A tyrosine stands on a strand of bacterial thiol reductase thioredoxin, between a hydrophobic patch and a rim of charged side chains. This is the site addressed by a 90-residue helical minibinder.

Target sequence: MPMMSLLKYLEGRMSSIKIIHCTSSSCGVCTSLTPKLSKLSEGLGIDYEEVDVTVSNSEAIKYRVLSAPTILLMVEGKEYLRENGYISLDKFKDKILRVKSLMDE

Starting binder: GLSDDIQERIKDIALAAVDSFMRYKRKNGKLDEELVEIKMIMFERKLEILELELEKSLSDGEKEELREYLYKVYKDYEKFLRRRVEAANN

Folding the sequences together gives this model.
Amino acid sequence: MPMMSLLKYLEGRMSSIKIIHCTSSSCGVCTSLTPKLSKLSEGLGIDYEEVDVTVSNSEAIKYRVLSAPTILLMVEGKEYLRENGYISLDKFKDKILRVKSLMDE
Amino acid sequence: GLSDDIQERIKDIALAAVDSFMRYKRKNGKLDEELVEIKMIMFERKLEILELELEKSLSDGEKEELREYLYKVYKDYEKFLRRRVEAANN
Repeated sequence: MPMMSLLKYLEGRMSSIKIIHCTSSSCGVCTSLTPKLSKLSEGLGIDYEEVDVTVSNSEAIKYRVLSAPTILLMVEGKEYLRENGYISLDKFKDKILRVKSLMDE
Repeated sequence: GLSDDIQERIKDIALAAVDSFMRYKRKNGKLDEELVEIKMIMFERKLEILELELEKSLSDGEKEELREYLYKVYKDYEKFLRRRVEAANN
């Protein structure tokens, strides 16, 4: 396999936009939010990852998460924005669509 | 120093991003900081991919030289884009 073809393949496999939902075992709101975020990410064709910061202390430190729910929008592996507490999924969707539009410019 | 081929590839990446800025301004009449943030993230990613591609053919000394050059290019590019936003909106 030519090196350029492999690199393009790997680049195509890496998500350009990703939702990370940081949850905890004590977060009742997280239970209702998970299916909504999963459906949103599927509908927009972006990756979704859920991280339980109660179980993974290293992930809580890595993302500097202080509370649940916390939702991170990752662009090319970097945190672009985050939301915590009361989360407006309509506004979050609008942010994702804005990011996709700017990336296509 | 770095070969002319490597420098030309980096220039092509930078010029493509400049073209996107000019098209955006043409369509929208202005530029903004969200565009800069997104394009800087994308630019950095393209430079990271280039660096990974080249690491297989470079000596340790050449790898260090490449990292220093890419850092300078990234910082100069960020300054260039932010100046463009200021100029476009004033």

Every structure and effect described here comes from a computed prediction of the interface, and none is measured.

## Candidate 1

Binder Y24 hydrogen-bonds to target R98 and touches target E105, while binder D32 pairs with that arginine. Binder R45 rests against target M14 and E76; binder K56 has no steady partner. Would you call Y24D+D32S+R45Q+K56Y a gain or a loss?

Prediction: seemingly a large loss, with no reliable pose. Removing two partners of target R98 may contribute.

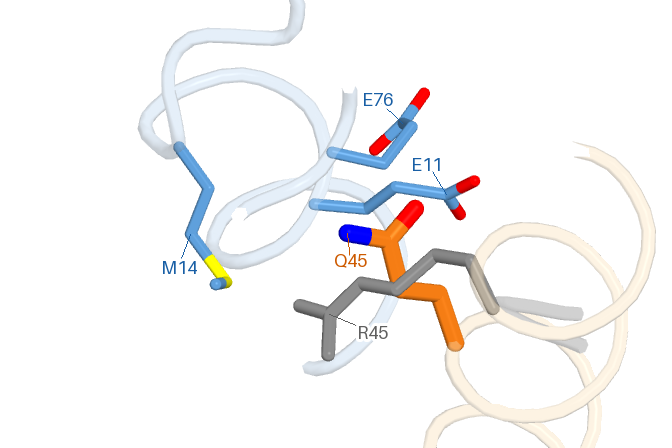
R45Q overlaid on the earlier pose, with the old side chain gray, the new one orange, and target E11, M14 and E76 blue. The close-ups each come from a single predicted structure, whose polar contacts are dashed; only those that persist from model to model count as bonds in the text.

## Candidate 2

Binder E8, on helix 1, makes no steady contact. How does E8M look for binding?

Prediction: unremarkable, with binding about the same. Methionine finds no partner either, and although binder K39 loses its contacts, there is no clear cost. The starting binder remains the best design so far.

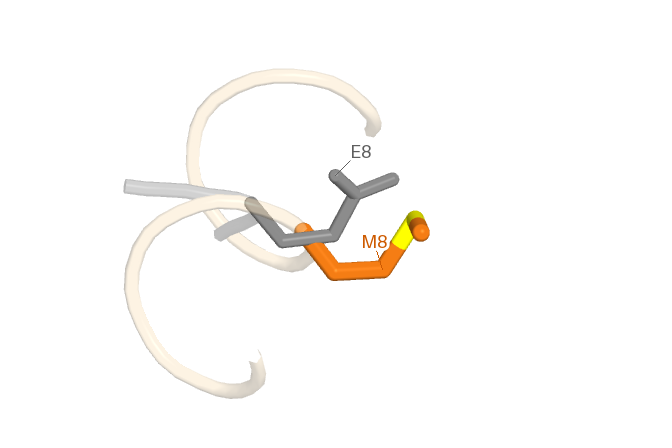
E8M, with no target residue close enough to draw.

## Candidate 3

Binder I38, on helix 2, nestles among target V75, Y80, V99, L102 and M103. Is I38Y predicted to bind more strongly?

Prediction: no, it appears to bind more weakly. Tyrosine loses touch with target Y80 and V99, and the pose shifts, suggesting that the ring fits this hollow poorly.

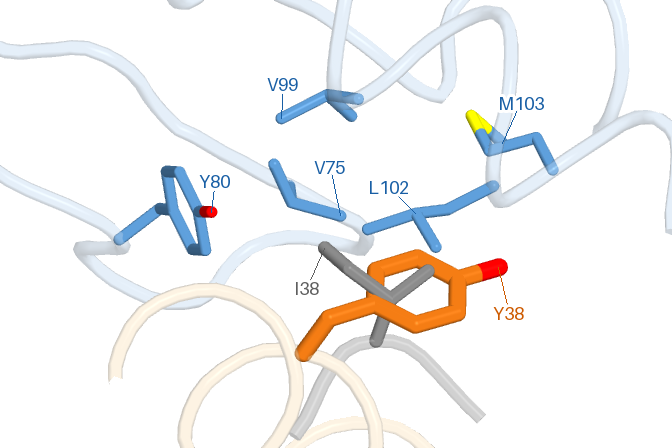
I38Y among target V75, Y80, V99, L102 and M103.

## Candidate 4

Binder I41 lies against target V75, E76 and K78, binder R23 grazes target E105, and binder E8 is free. What does E8K+R23A+I41D do to complex formation?

Prediction: it is strongly disfavoured, and no dependable pose emerges. A carboxylate beside target V75 and the acidic E76 is a plausible cause, though it is not tested alone.

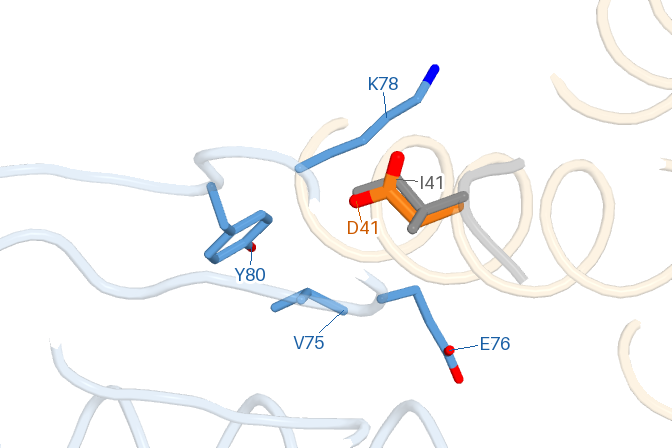
I41D overlaid on the earlier pose, near target V75, E76, K78 and Y80.

## Candidate 5

Binder Y24 contacts target R98 and E105, binder I38 fills the hydrophobic hollow, and binder E53 has no steady partner. Is Y24N+I38F+E53A deleterious to binding?

Prediction: yes, severely. The binder cannot be placed with confidence. Phenylalanine may crowd the hollow, but losing the tyrosine could also matter.

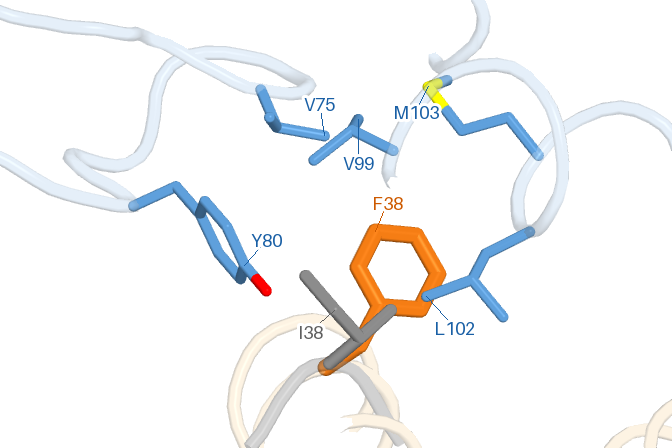
I38F among target V75, Y80, V99, L102 and M103.

## Candidate 6

Binder I38, in the hollow beside target Y80, now becomes its isomer. Gain, loss or no change from I38L?

Prediction: a large loss, without a reliable pose. Leucine has the same size and similar hydrophobicity, so the hollow probably selects for shape, favouring isoleucine's branch next to the backbone.

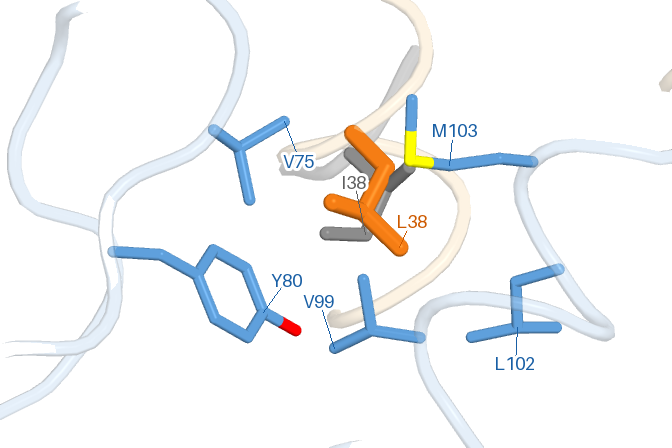
I38L among target V75, Y80, V99, L102 and M103.

## Candidate 7

Binder E44, on helix 2, forms a salt bridge with target K78. In your view, is E44S a gain or a loss?

Prediction: seemingly a loss. Serine hydrogen-bonds to the lysine, probably a weak replacement for a charge pair. Hydrogen bonds to target Y80 and M103 also disappear.

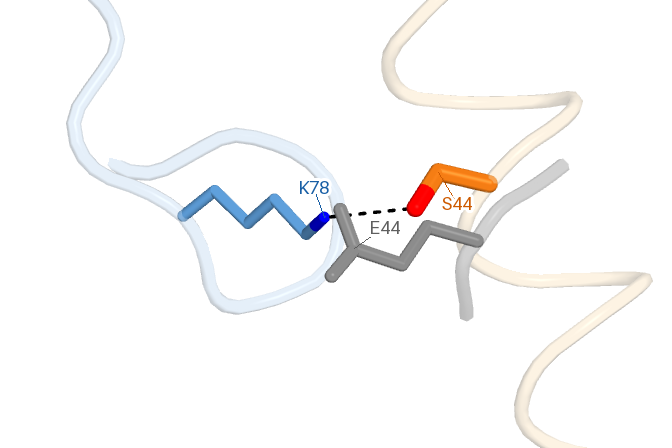
E44S beside target K78.

## Candidate 8

Binder E34 hydrogen-bonds to target Y80 and pairs with target K95 and R98. Binder I38 occupies the hollow, and binder I49 touches target E11. How does E34Q+I38F+I49R look?

Prediction: very poor; binding deteriorates sharply, leaving no trustworthy pose. Neutralising the glutamate and enlarging the hollow's occupant could both contribute.

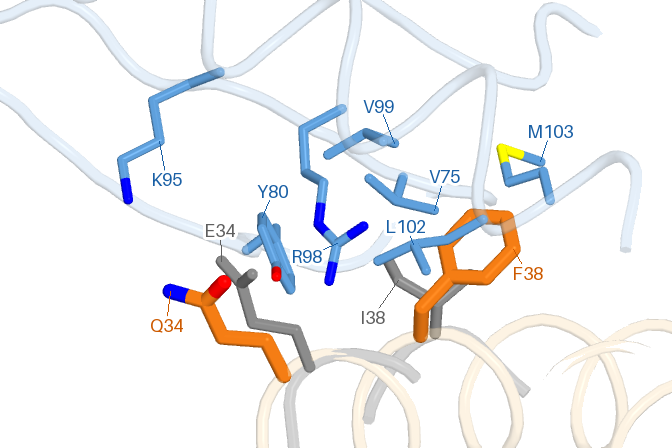
I38F and E34Q overlaid on the earlier pose, near target V75, Y80, K95, R98 and L102.

## Candidate 9

Binder K39 hydrogen-bonds to the backbone of target M103 and E105. Binder E44 pairs with target K78, and binder R23 brushes target E105. Is R23I+K39P+E44D expected to bind more strongly?

Prediction: no, it appears far weaker, with no settled pose. Proline probably disrupts helix 2, and the shorter aspartate may reach the lysine less easily.

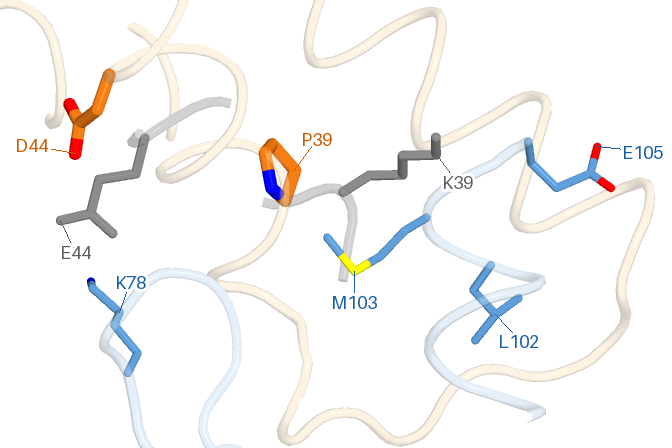
K39P and E44D overlaid on the earlier pose, near target K78, L102, M103 and E105.

## Candidate 10

Binder K46, on helix 2, has no steady contact. What does K46L do to complex formation?

Prediction: it is favoured. Leucine meets target L6 and L10, likely burying a second hydrophobic patch. The pose shifts, bringing binder I13 against target M3 and binder Y24 and K27 to target D104. This becomes the best design so far.

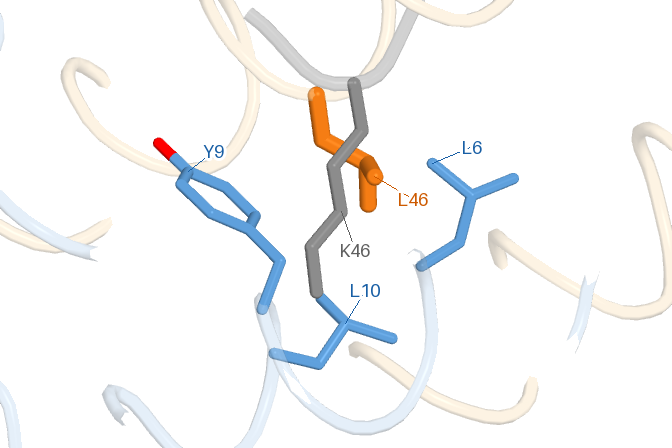
K46L near target L6, Y9 and L10, with the old binder overlaid on the new pose.

## Candidate 11

Binder L35 and E37 lean on target L102 and Y80 respectively, while binder E48 pairs with target K78. Is L35I+E37D+E48K deleterious?

Prediction: yes, highly, and the placement is uncertain. The charge reversal may repel target K78, while the other substitutions may loosen the packing.

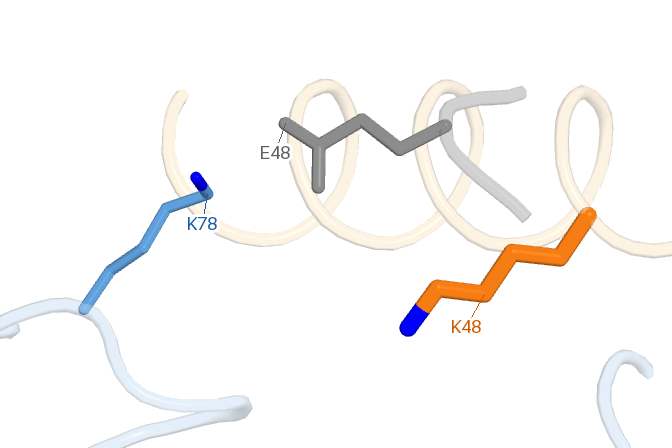
E48K overlaid on the earlier pose, beside target K78.

## Candidate 12

Binder R9 skims target M3, binder E37 touches target Y80, and binder K39 now hydrogen-bonds to the backbone of target L102. Gain, loss or no change from R9A+E37Y+K39E?

Prediction: a large loss, with no dependable pose. Glutamate cannot donate lysine's hydrogen bond and may be repelled by the target's acidic tail; the bulky tyrosine could add trouble.

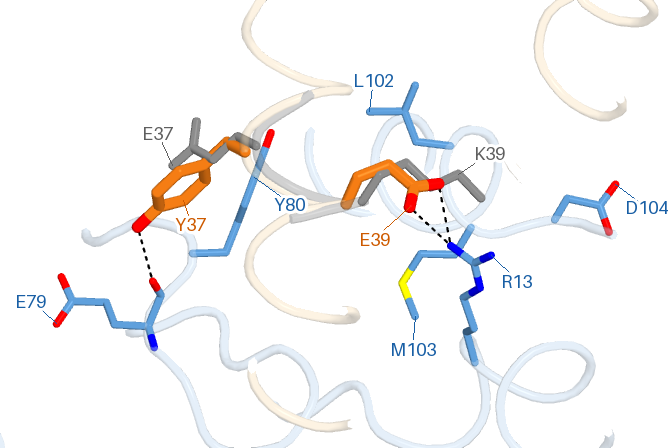
K39E and E37Y near target Y80, L102, M103 and D104.

## Candidate 13

Binder K27 pairs with target D104, and binder E53 hydrogen-bonds to the backbone of target M1. Binder M42 touches target M103, and binder L46 covers target L6 and L10. Would you call K27V+M42Q+L46F+E53R a gain or a loss?

Prediction: seemingly a loss. In a shifted pose, glutamine adds a backbone hydrogen bond at target M103 and phenylalanine also reaches target L7. Valine and arginine find no steady partners, however, and the lost polar links may outweigh those additions.

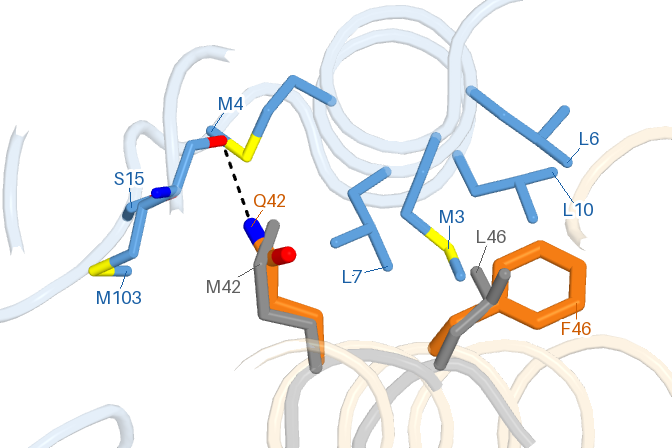
L46F and M42Q near target L6, L7, L10 and M103.

## Candidate 14

Binder Y24 rests on target L102 and D104, binder L35 on target L102, and binder L46 on target L6 and L10. How does Y24N+L35W+L46V look?

Prediction: very poor; binding deteriorates greatly. Tryptophan and valine keep the old partners and add target E105 and Y9 respectively. Asparagine only grazes target E105, and binder K27 loses its salt bridge, which may explain part of the drop.

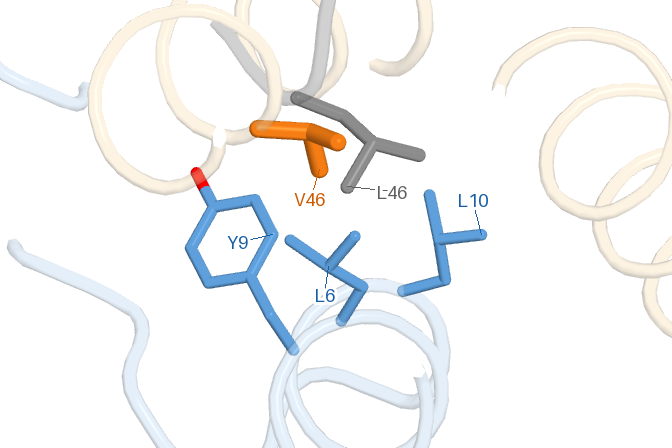
L46V near target L6, Y9 and L10.

## Candidate 15

Binder R9 and I49 only brush target M3 and L6 respectively, while binder K27 pairs with target D104. Is R9L+K27R+I49L predicted to bind more strongly?

Prediction: yes, it appears to. Binder L9 meets target M3 and L6, binder R27 meets target E105, and binder L49 meets target R13. Broader packing along the target's first helix may be responsible, though no substitution is isolated. All three carry forward.

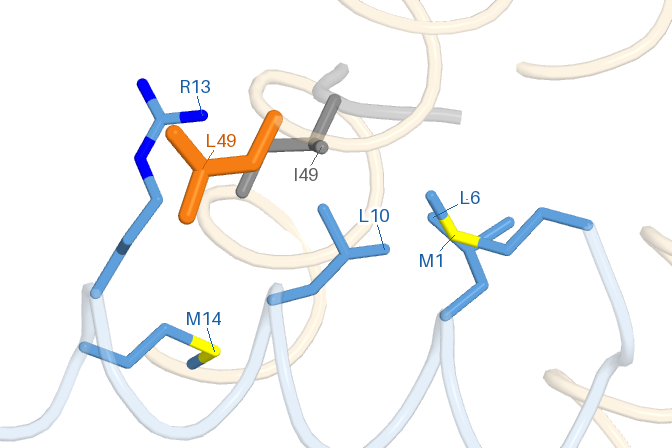
I49L near target M1, L6, L10, R13 and M14.

## Candidate 16

Binder V18 and E33 lack steady contacts, and binder K39 hydrogen-bonds to the backbone of target L102. What does V18K+E33D+K39R do to complex formation?

Prediction: it is favoured. Arginine bonds to the backbone of both target L102 and D104, while the other two positions stay free. Its branched head plausibly suits this stretch of backbone, but the gain belongs to the whole set, which is kept.

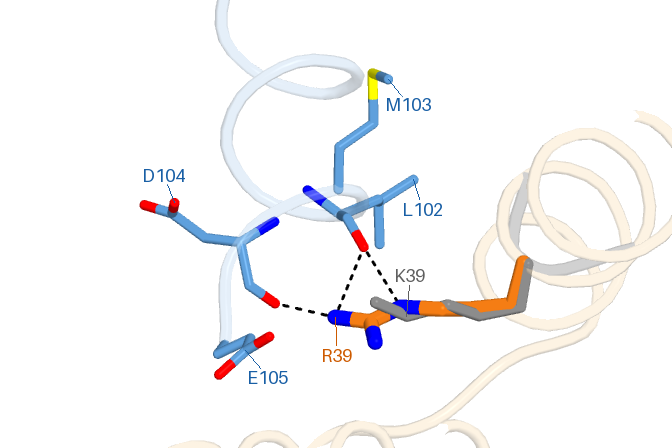
K39R beside target L102, M103, D104 and E105.

## Candidate 17

Binder R27 hydrogen-bonds to the backbone of target E105, binder D32 pairs with target R98 from a loop, and binder L35 touches target L102. Is R27H+D32W+L35W deleterious?

Prediction: yes, severely, with no reliable pose. Two large rings may crowd this edge just as its polar links are removed.

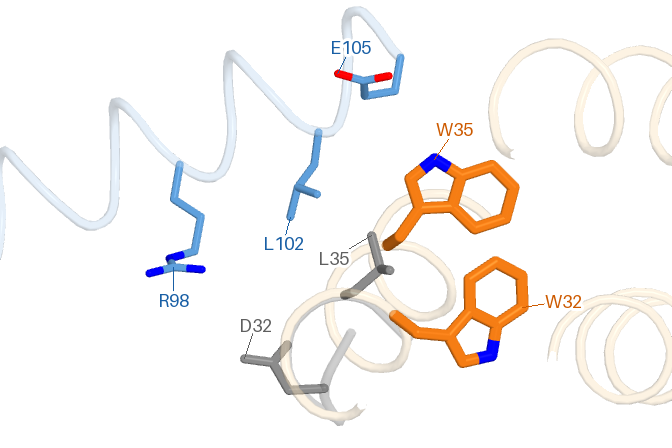
L35W and D32W near target R98, L102 and E105.

## Candidate 18

Binder D12 and I13 touch target M3, binder R45 lies against target M14 and E76, and binder E86, on helix 3, is free. Gain, loss or no change from D12A+I13A+R45K+E86A?

Prediction: a gain, and all four are kept. Binder A12 meets target M4, binder A13 meets target L7, and binder L9 now reaches both. Lysine keeps arginine's partners, and binder A86 stays free. Smaller side chains may let the helices nest more closely, though the substitutions are not separated.

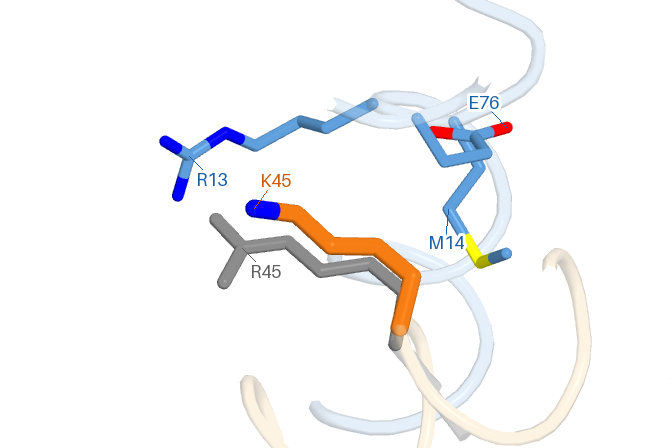
R45K near target R13, M14 and E76.

## What this target wants

The best design overall is candidate 18, predicted to bind far better than the start. It carries R9L+D12A+I13A+V18K+K27R+E33D+K39R+R45K+K46L+I49L+E86A.

Final binder: GLSDDIQELIKAAALAAKDSFMRYKRRNGKLDDELVEIRMIMFEKLLELLELELEKSLSDGEKEELREYLYKVYKDYEKFLRRRVAAANN

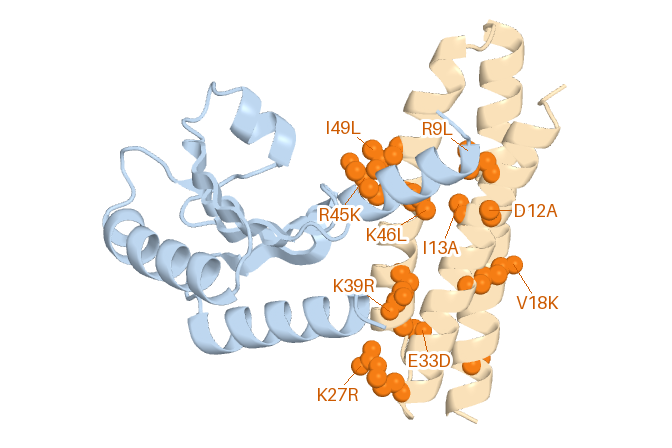
The final complex, with the target pale blue, the binder pale orange and side chains that differ from the start as orange spheres.

The predictions favour isoleucine at binder position 38, in the hollow formed by target V75, Y80, V99, L102 and M103, flanked by binder L35, I41 and M42. They also favour a hydrophobic face against the target's first helix. Leucine at binder position 46 is the only gain shown in isolation; leucines at 9 and 49 and alanines at 12 and 13 are supported as parts of sets.

Around this core, the favoured design has acids at binder positions 32 and 34 facing target R98, and glutamate at 44 facing target K78. Arginines at binder positions 27 and 39 bond to the backbone of the target's tail, and binder Y24 rests on target L102.

The predictions argue against leucine or aromatic rings at binder position 38, and against giving up the salt bridge at 44. With less certainty, since these substitutions come in groups, they also discourage an acid at 41, proline or glutamate at 39, tryptophan at 35, and small polar residues at 24.